Redesigning a nanobody against a hydrogenase delta subunit

The target was the delta subunit of a bacterial methyl-viologen-reducing hydrogenase, or possibly one domain of it. Its site was a largely hydrophobic patch formed by neighboring helices and the loops that follow them, with acidic and polar residues around the rim. All structures and binding effects described here came from computation, and none was tested in the laboratory.

Target sequence: MARIVGFCCNYTAQVPVDVLEKEGVIGEGVIIRRLPCTGRLQVSELLDAFSDGAEAVFVAGCKMETCHNKTGSLRASKRVKYAKSLIEELGMDPQLVEMFFADRGSTADVVEAIKEMEKRTTKRSA

Starting nanobody: DVQLVESGGGVVQPGGSLRLSCVASGYSFRHNMAGWYRQAPGKEREKVAHIFSPYNIGYADSAKGRFTISRDESKNTVYLQMNSLRPEDTAAYYCRALDLSTLRLYWGQGTLVTVSS

A model of the two together, with the target as the first chain:
């Protein structure tokens, strides 16, 4: 069972993960943490998710054309890049942490991010 | 100051087993990330295993099925259980850790494993 943690900007859609799980749209063990702005998300928070048991982590920030905090998503993407390098130094696949950009209010964009991360965890059979 | 100290290395015959330990001071493995690396004579340092949580453990292909990484948070120790040892496992084994509060990476000083008849 994959354990996935997503850090989503408050301007992205609220994703009802429990309903989507029940309907078979996404798997079990998805946790979404919402933030006022992903630009305040620290690298240590991404890595803490792995330490707490996540197999994959993602960030969903606003697209430049739909977000008044354009630099926030850029800062978040740079921090995700740094997180990739750190987990790689410890021997983990850097693709298990990833940055996504979502349209304001788009449930589909966030669900697609979840599905992509589920795919990445299933590719890593023990 | 953070220190990682490996122990448990030694000389063993092919097919034998060793358990390596990495004890941390100035750092807690409870919520932090760790791994094992090795460097054989004349070769580049390579990953052996990592542990981020009980649900996030991984191994290099050369270690799968023979080696097990684990941690004991009460002793602030990460282990590498090595079974079915082969001569090609001969190397210096190093503990590596990431301190999540500082984002600094640390190496231990290493412990030597020799597999020979």
């Amino acid at each position: 069972m994959a354990r996935i943690v997503g850090f989503c900007c408050n301007y992205t859609a609220q994703v009802p993960v429990d309903v989507l799980e029940k309907e078979g749209v996404i798997g079990e063990g998805v946790i979404i943490r919402r933030l006022p702005c992903t630009g305040r998300l620290q690298v240590s928070e991404l890595l803490d998710a792995f330490s707490d048991g996540a197999e994959a982590v993602f960030v969903a920030g606003c697209k430049m054309e739909t977000c008044h905090n354009k630099t926030g998503s850029l800062r978040a993407s740079k921090r995700v890049k740094y997180a990739k390098s750190l987990i790689e130094e410890l021997g983990m696949d850097p693709q298990l942490v990833e940055m996504f950009f979502a349209d304001r209010g788009s449930t589909a964009d966030v669900v697609e991010a979840i599905k992509e991360m589920e795919k990445r965890t299933t590719k890593r059979s023990a | 100051d953070v220190q990682l100290v490996e122990s448990g290395g030694g000389v063993v015959q092919p097919g034998g087993s060793l358990r390596l330990s990495c004890v941390a001071s100035g750092y807690s493995f409870r919520h932090n990330m760790a791994g094992w690396y090795r460097q054989a004579p004349g070769k580049e340092r390579e990953k052996v295993a990592h542990i981020f949580s009980p649900y996030n453990i991984g191994y290099a292909d050369s270690a799968k099925g023979r080696f097990t990484i684990s941690r004991d948070e009460s002793k602030n120790t990460v282990y590498l259980q090595m079974n079915s040892l082969r001569p090609e496992d001969t190397a210096a084994y190093y503990c590596r850790a990431l301190d999540l509060s500082t984002l600094r990476l640390y190496w231990g000083q290493g412990t030597l494993v020799t597999v020979s008849s």

Residues were numbered sequentially along each chain, without an antibody numbering scheme. At the start, the binder's Met33 in CDR1, Phe52 in CDR2 and several CDR3 leucines covered the patch, while its framework residues Tyr37 and Lys47 hydrogen-bonded to the target backbone. Each variant was made from, and compared with, the parent, meaning the best design so far. Substitutions always refer to the binder.

The first variant combined H50P and F52W in CDR2. His50 had hydrogen-bonded to the backbone of target Gly91, and Phe52 had rested against target Phe50, Ile87, Leu90 and Met92. I'd call this pair a predicted winner for binding, and it became the parent. Pro50 only grazed the target, but Trp52 bonded to the backbone of target Leu90 and lay against Gly91 and Met92. The binder's Tyr37 and Asn56 also gained bonds to the target backbone. These may have offset the lost histidine bond, though neither substitution could be credited alone.

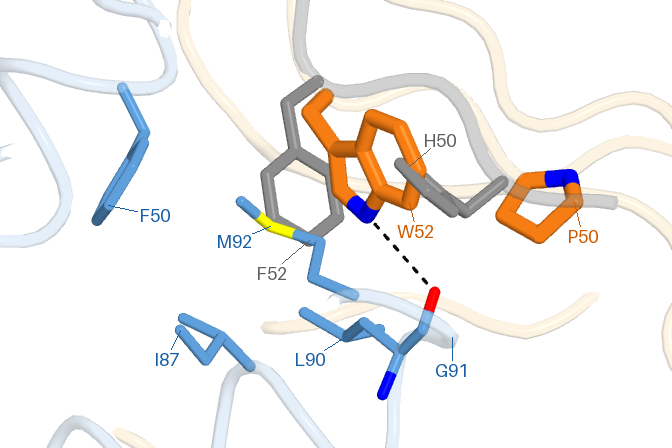
H50P and F52W are shown near target Phe50, Leu90, Gly91 and Met92, with old side chains gray, new ones orange and target residues blue. Only one of the repeated predictions is pictured each time, with dashes for its possible hydrogen bonds; the discussion ignores those that don't recur across predictions.

Next came H31N, N56I, L98F and L100Y, spanning all three CDRs. His31 had brushed target Ser51 and Asp52, Asn56 had bonded to the backbone of target Gly53 and Ala54, Leu98 had touched target Leu90, and Leu100 target Leu47 and Asp48. This variant was a weaker predicted binder than the parent. It docked differently, with Ile56 on the hydrophobic patch, Phe98 against target Tyr82 and Leu86, and Tyr100 against target Ser44. Isoleucine's side chain cannot hydrogen-bond, so losing the Asn56 anchor may have contributed.

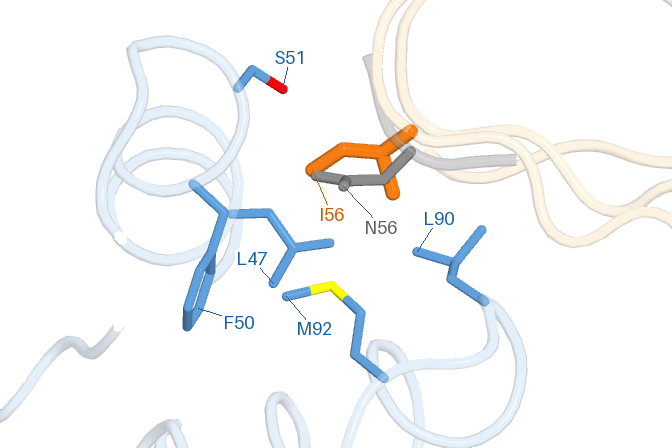
N56I appears near target Phe50, Ser51, Leu90 and Met92, with the old binder laid onto the new pose.

N56K and L103K placed lysines in CDR2 and CDR3. Asn56 had held the target's Gly53 and Ala54 backbone, and Leu103 had sat against target Val43, Ser44 and Leu86. Once these were introduced, the binder was predicted to become much weaker, and no reliable docking emerged. Burying a charge against valine and leucine is costly, which made Lys103 a plausible cause.

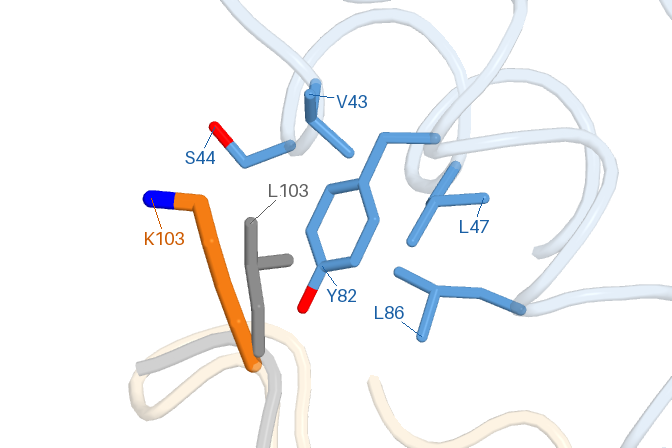
L103K is shown beside target Val43, Ser44 and Leu86.

L98I and L105R both altered CDR3, where Leu98 had contacted target Leu90 and Leu105 had lain across target Glu89 and Leu90. I'd call the combination a heavy loser for predicted binding. Its placement on the target was uncertain. Although arginine might in principle pair with Glu89, the leucine's nonpolar cover over Leu90 may have been worth more.

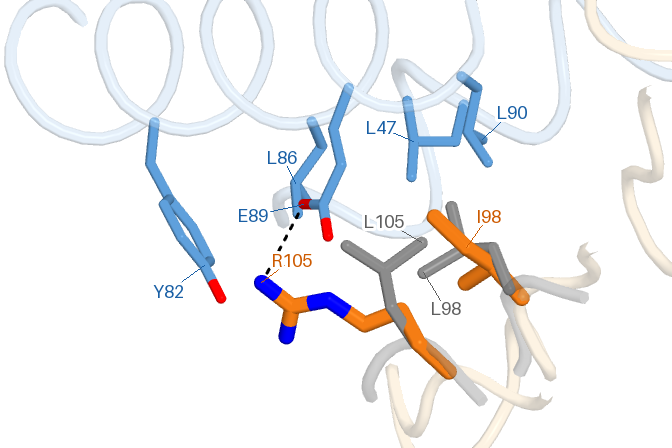
L98I and L105R are drawn with target Leu86, Glu89 and Leu90.

Another variant paired W52Q with L98I. Trp52 had bonded to the backbone of target Leu90 and covered Gly91 and Met92, while Leu98 had touched that same Leu90. Relative to the parent, this was expected to be a weaker binder. Gln52 turned to target Phe50 and bonded to its backbone, Ile98 reached target Leu86 as well as Leu90, and the binder's Tyr37 lost its bond to Leu90. A slim polar side chain probably replaced the aromatic surface poorly.

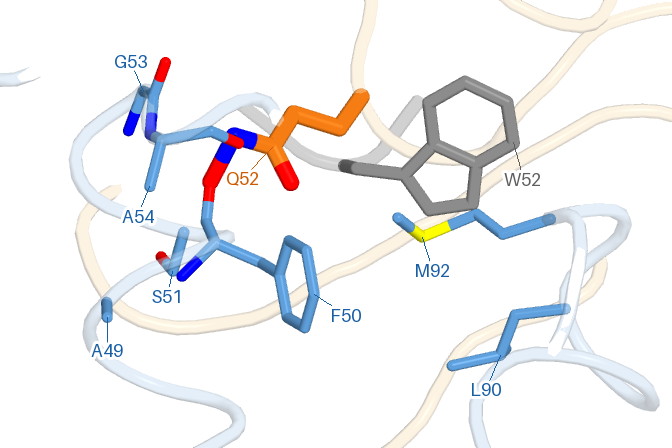
W52Q is shown among target Phe50, Leu90 and Met92.

W52M and S53L changed adjacent CDR2 positions, Trp52 over target Leu90, Gly91 and Met92, and Ser53 against target Ser51. With both in place, modeled binding weakened. Met52 and Leu53 merely skimmed the target. The binder's Tyr55 picked up contacts with target Gly53 and Glu55, but its Asn56 lost its backbone bonds and Tyr37 let go of target Leu90. Hydrophobicity alone seemed insufficient to seat this loop.

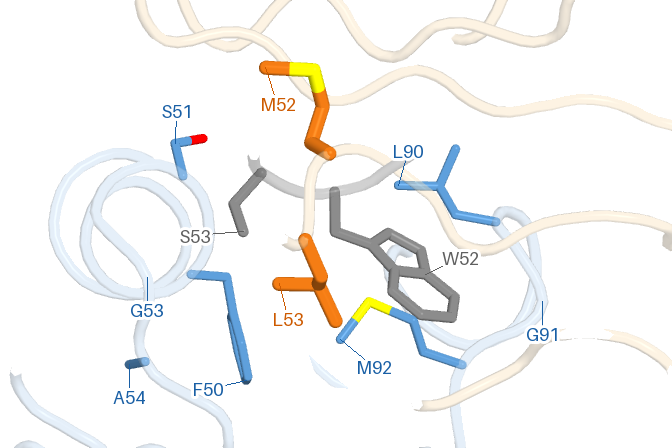
W52M and S53L appear with target Phe50, Ser51, Gly91 and Met92.

P50D was then combined with L98F, L103F and L105Y. Pro50 had scarcely met target Leu90, and the three CDR3 leucines had together covered target Val43, Ser44, Leu86, Glu89 and Leu90. I'd call this set a major loser for computed binding. No dependable complex was obtained. The rigid rings may have crowded the helices, or the aspartate may have been poorly tolerated near Leu90.

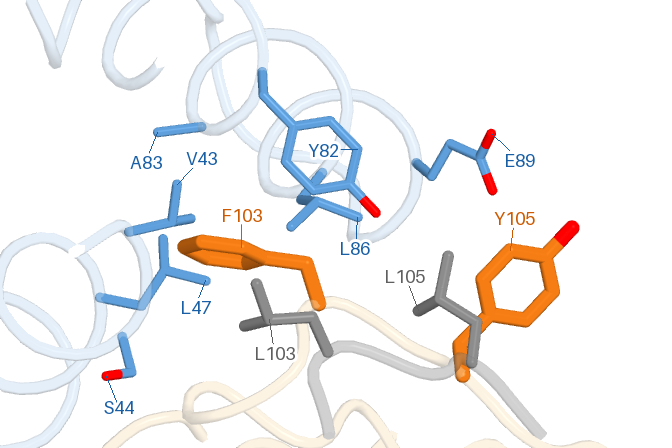
L103F and L105Y are shown near target Val43, Leu86 and Glu89, with the variant laid onto the earlier design's pose.

N56K returned, this time with L103V. In the parent, Asn56 had bonded to target Gly53 and Ala54, and Leu103 had touched target Val43, Ser44 and Leu86. The variant was predicted to bind less well than the parent. Lys56 traded the backbone bonds for a salt bridge with target Glu55, while the shorter Val103 reached only Ser44. Exposed salt bridges often add little. This variant differed from the double-lysine one only at position 103, so its milder loss indicated that valine was better tolerated there than lysine.

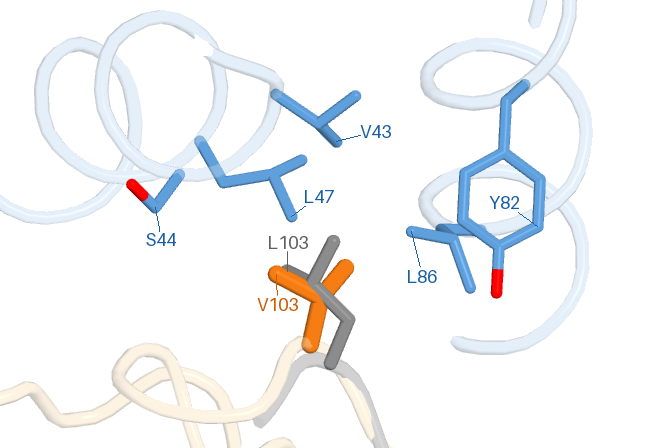
L103V is drawn beside target Val43, Ser44 and Leu86.

Y55I and L103F replaced a CDR2 tyrosine that had touched target Met1 and the CDR3 leucine lying on target Val43, Ser44 and Leu86. Once they were introduced, the binder became far weaker in the prediction, with no well-defined position on the target. Phe103 had now appeared in two such variants, hinting that a ring fitted badly there, although it was never tested alone.

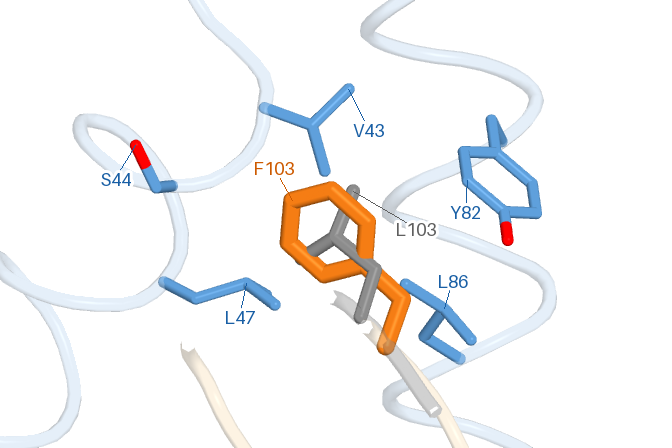
L103F appears near target Val43, Tyr82 and Leu86.

L98M and L100W changed the CDR3 leucines that had contacted target Leu90 and target Leu47 and Asp48, respectively. I'd call them a predicted loser for binding. Met98 added target Leu86, and Trp100 kept the old contacts while hydrogen-bonding to target Ser51. Elsewhere, however, the binder's Trp52 lost its hold on target Leu90 and Gly91, and its Leu103 left target Ser44. The local gains may have come at the expense of the neighbors' fit.

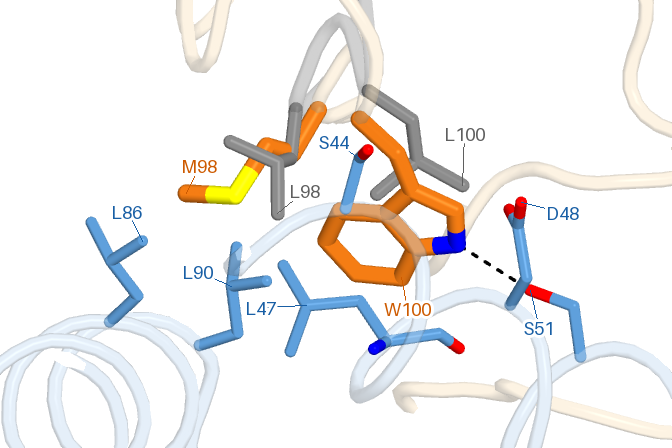
L98M and L100W are shown with target Leu47, Asp48, Ser51, Leu86 and Leu90.

W52I and S53H revisited CDR2, where Trp52 had engaged target Leu90, Gly91 and Met92, and Ser53 had touched target Ser51. This variant of the parent was a weaker binder by computation. Ile52 made no lasting contact. His53 bonded to the backbone of target Ala54, but the binder's Asn56 lost its bonds to that loop. As with glutamine and methionine, the result suggested that position 52 benefited from an aromatic ring.

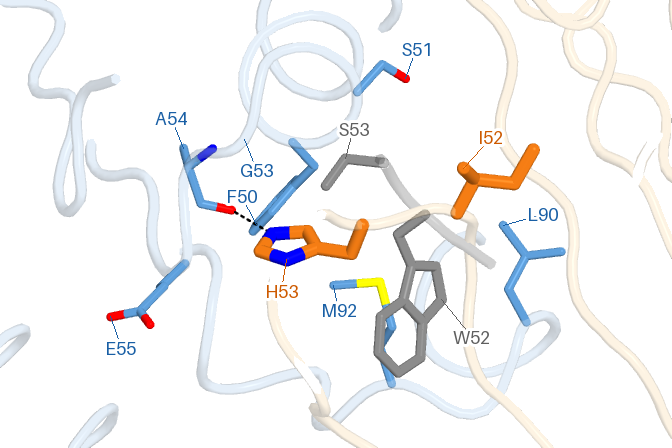
W52I and S53H are drawn near target Phe50, Ala54 and Met92.

R96K and L105V shortened two CDR3 side chains. Arg96 had formed a salt bridge with target Glu89 and bonded to its backbone, while Leu105 had covered target Glu89 and Leu90. After these substitutions, expected binding fell sharply, and the docking was unresolved. Lysine kept the charge but lacked arginine's broad hydrogen-bonding group, and valine had less reach than leucine, so either could have loosened the grip.

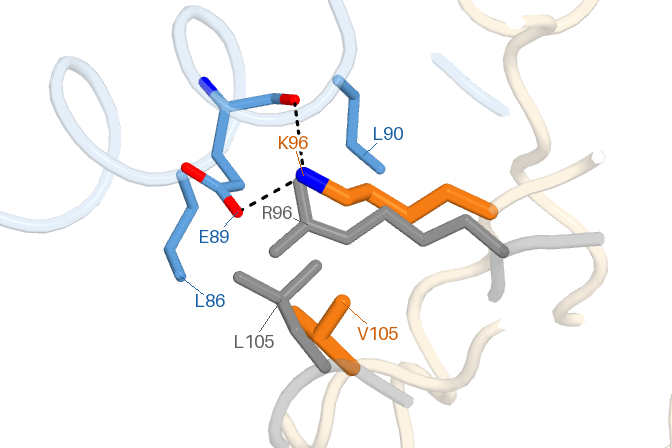
R96K and L105V appear beside target Leu86, Glu89 and Leu90.

H31I, M33L, P54R and L100I were introduced together. His31 and Pro54 had only brushed the area around target Ser51, Met33 had touched target Leu90, and Leu100 had rested on target Leu47 and Asp48. I'd call this group a winner for modeled binding, and it became the new parent. Leu33 spanned target Leu47, Ser51 and Leu90, and Ile100 added target Ser44. The binder's Trp52 shifted toward target Phe50, giving up its bond to Leu90. Ile31 and Arg54 made no persistent contact, so closer aliphatic packing was a likely explanation, though not an isolated one.

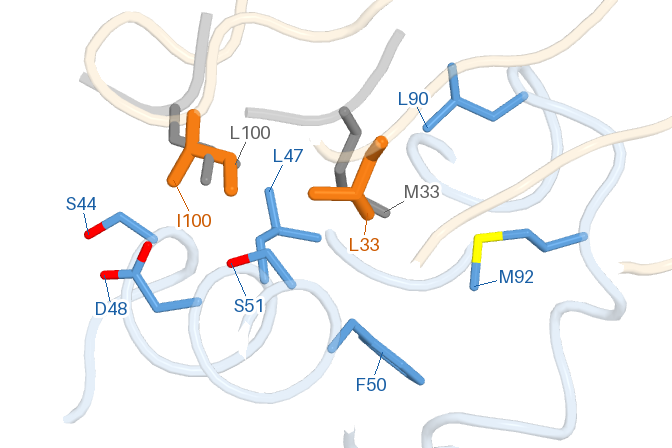
M33L and L100I are shown with target Ser44, Leu47, Asp48, Ser51 and Leu90.

The next variant carried L33F, G35L, S53G and L98F. Leu33 and Leu98 had both contacted target Leu47 and Leu90, Gly35 had no stable partner, and Ser53 had grazed the region of target Ser51. Compared with its parent, it was predicted to be a much weaker binder, and no credible complex formed. Three of the substitutions added bulk, which may have overfilled the center of the interface.

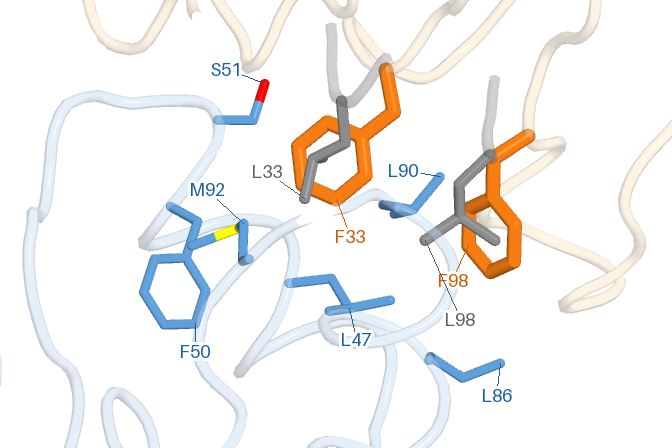
L33F and L98F are drawn near target Leu47, Phe50 and Leu90.

L33H was tried with S53A, N56Y and I57P. Leu33 had covered target Leu47, Ser51 and Leu90, Asn56 had bonded to target Gly53 and Ala54, and Ser53 and Ile57 had made little or no contact. Once these were introduced, the binder became weaker in the model and shifted on the target. His33 hydrogen-bonded to target Leu47, Asp48 and Ser51, but none of the three new CDR2 residues engaged. The added polar bonds apparently did not repay the loss of the Asn56 anchor and the binder's Tyr37 contacts with target Leu90 and Gly91.

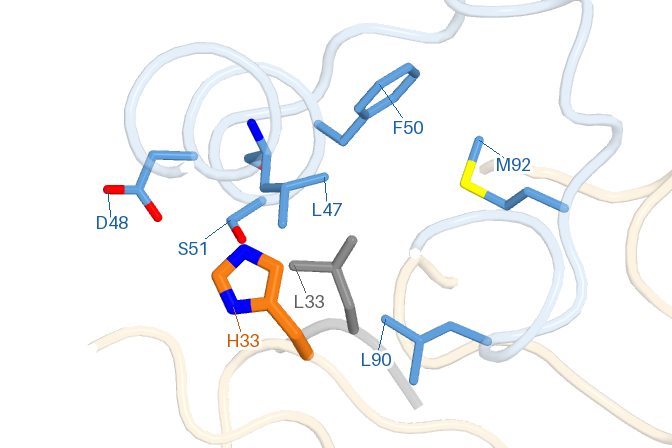
L33H appears among target Leu47, Asp48 and Ser51.

L33V, Y55K, L98V and L105V replaced a tyrosine that now lacked a steady partner and three leucines that had converged on target Leu90. I'd call this variant a large loser for predicted binding. It could not be placed reliably. Valine is a carbon shorter than leucine, and trimming all three probably left the patch poorly covered.

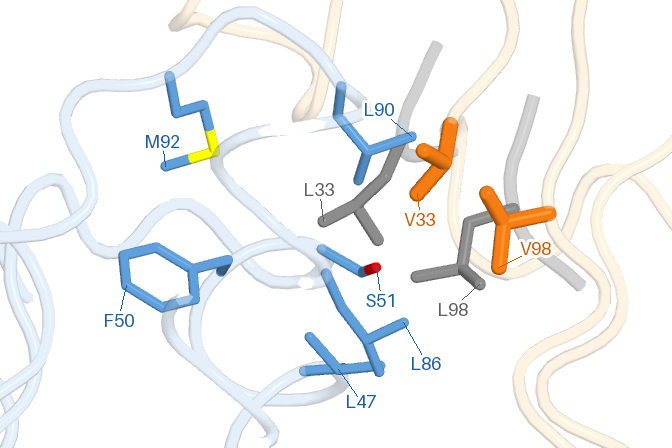
L33V and L98V are shown near target Leu47, Leu86 and Leu90.

N32Q in CDR1 was paired with W52F in CDR2. Asn32 had leaned on target Ser51, while Trp52 had by now settled against target Phe50, Met92 and Leu96 and bonded to the backbone of target Ala54. As a variant of the parent, this was a stronger predicted binder, and it was carried forward. The longer Gln32 hydrogen-bonded to target Ser51, and Phe52 nestled among target Phe50, Ile87, Leu90 and Met92. The binder's Asn56 gained a bond to target Arg124, although its Tyr37 lost bonds to target Glu89 and Gly91. The smaller ring may have suited this cluster, but its effect could not be separated from that of Gln32.

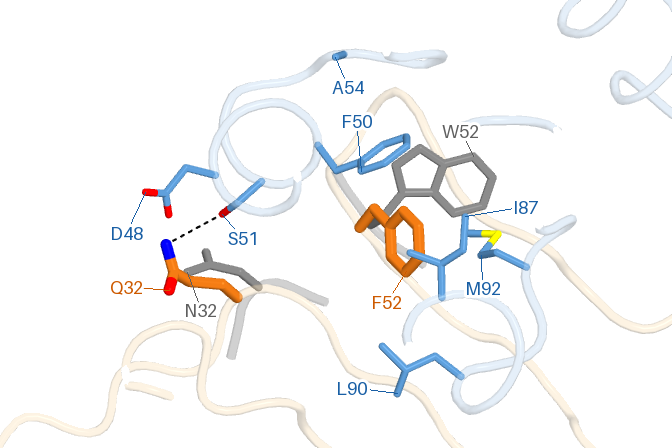
N32Q and W52F are drawn with target Phe50, Ser51, Ile87, Leu90 and Met92.

That variant was the best overall, with a confidently modeled interface and far better predicted binding than the start. It carried H31I, N32Q, M33L, H50P, P54R and L100I, with position 52 back at phenylalanine.

Final nanobody: DVQLVESGGGVVQPGGSLRLSCVASGYSFRIQLAGWYRQAPGKEREKVAPIFSRYNIGYADSAKGRFTISRDESKNTVYLQMNSLRPEDTAAYYCRALDISTLRLYWGQGTLVTVSS

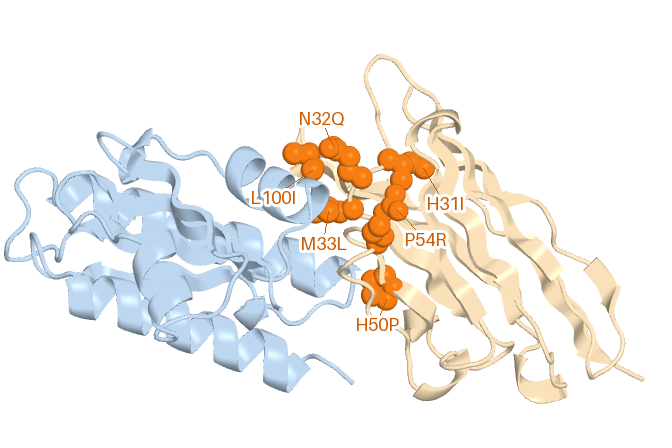
The whole final complex shows the target in pale blue and the binder in pale orange, with side chains that differ from the start as orange spheres.

For this target, the predictions favored medium-sized aliphatic side chains over the helices: leucine at binder positions 33, 98, 103 and 105, and isoleucine or leucine at 100, together covering target Val43, Leu47, Leu86 and Leu90. They also favored an aromatic ring at binder position 52, near target Phe50 and Met92. Around that core, the best model used the binder's Arg96 to hold target Glu89, Asn56 to bond to target Ala54 and Arg124, Gln32 to reach target Ser51, and the unvaried Tyr37 and Lys47 to bind the backbone of target Leu90 and Gly91.

The predictions argued against putting charges, rings or shorter side chains in place of the core leucines, removing the ring at position 52, or replacing Asn56 or Arg96. Because substitutions always came in groups, these preferences remained inferences, but new hydrogen bonds or salt bridges generally brought no predicted benefit when existing anchors were lost.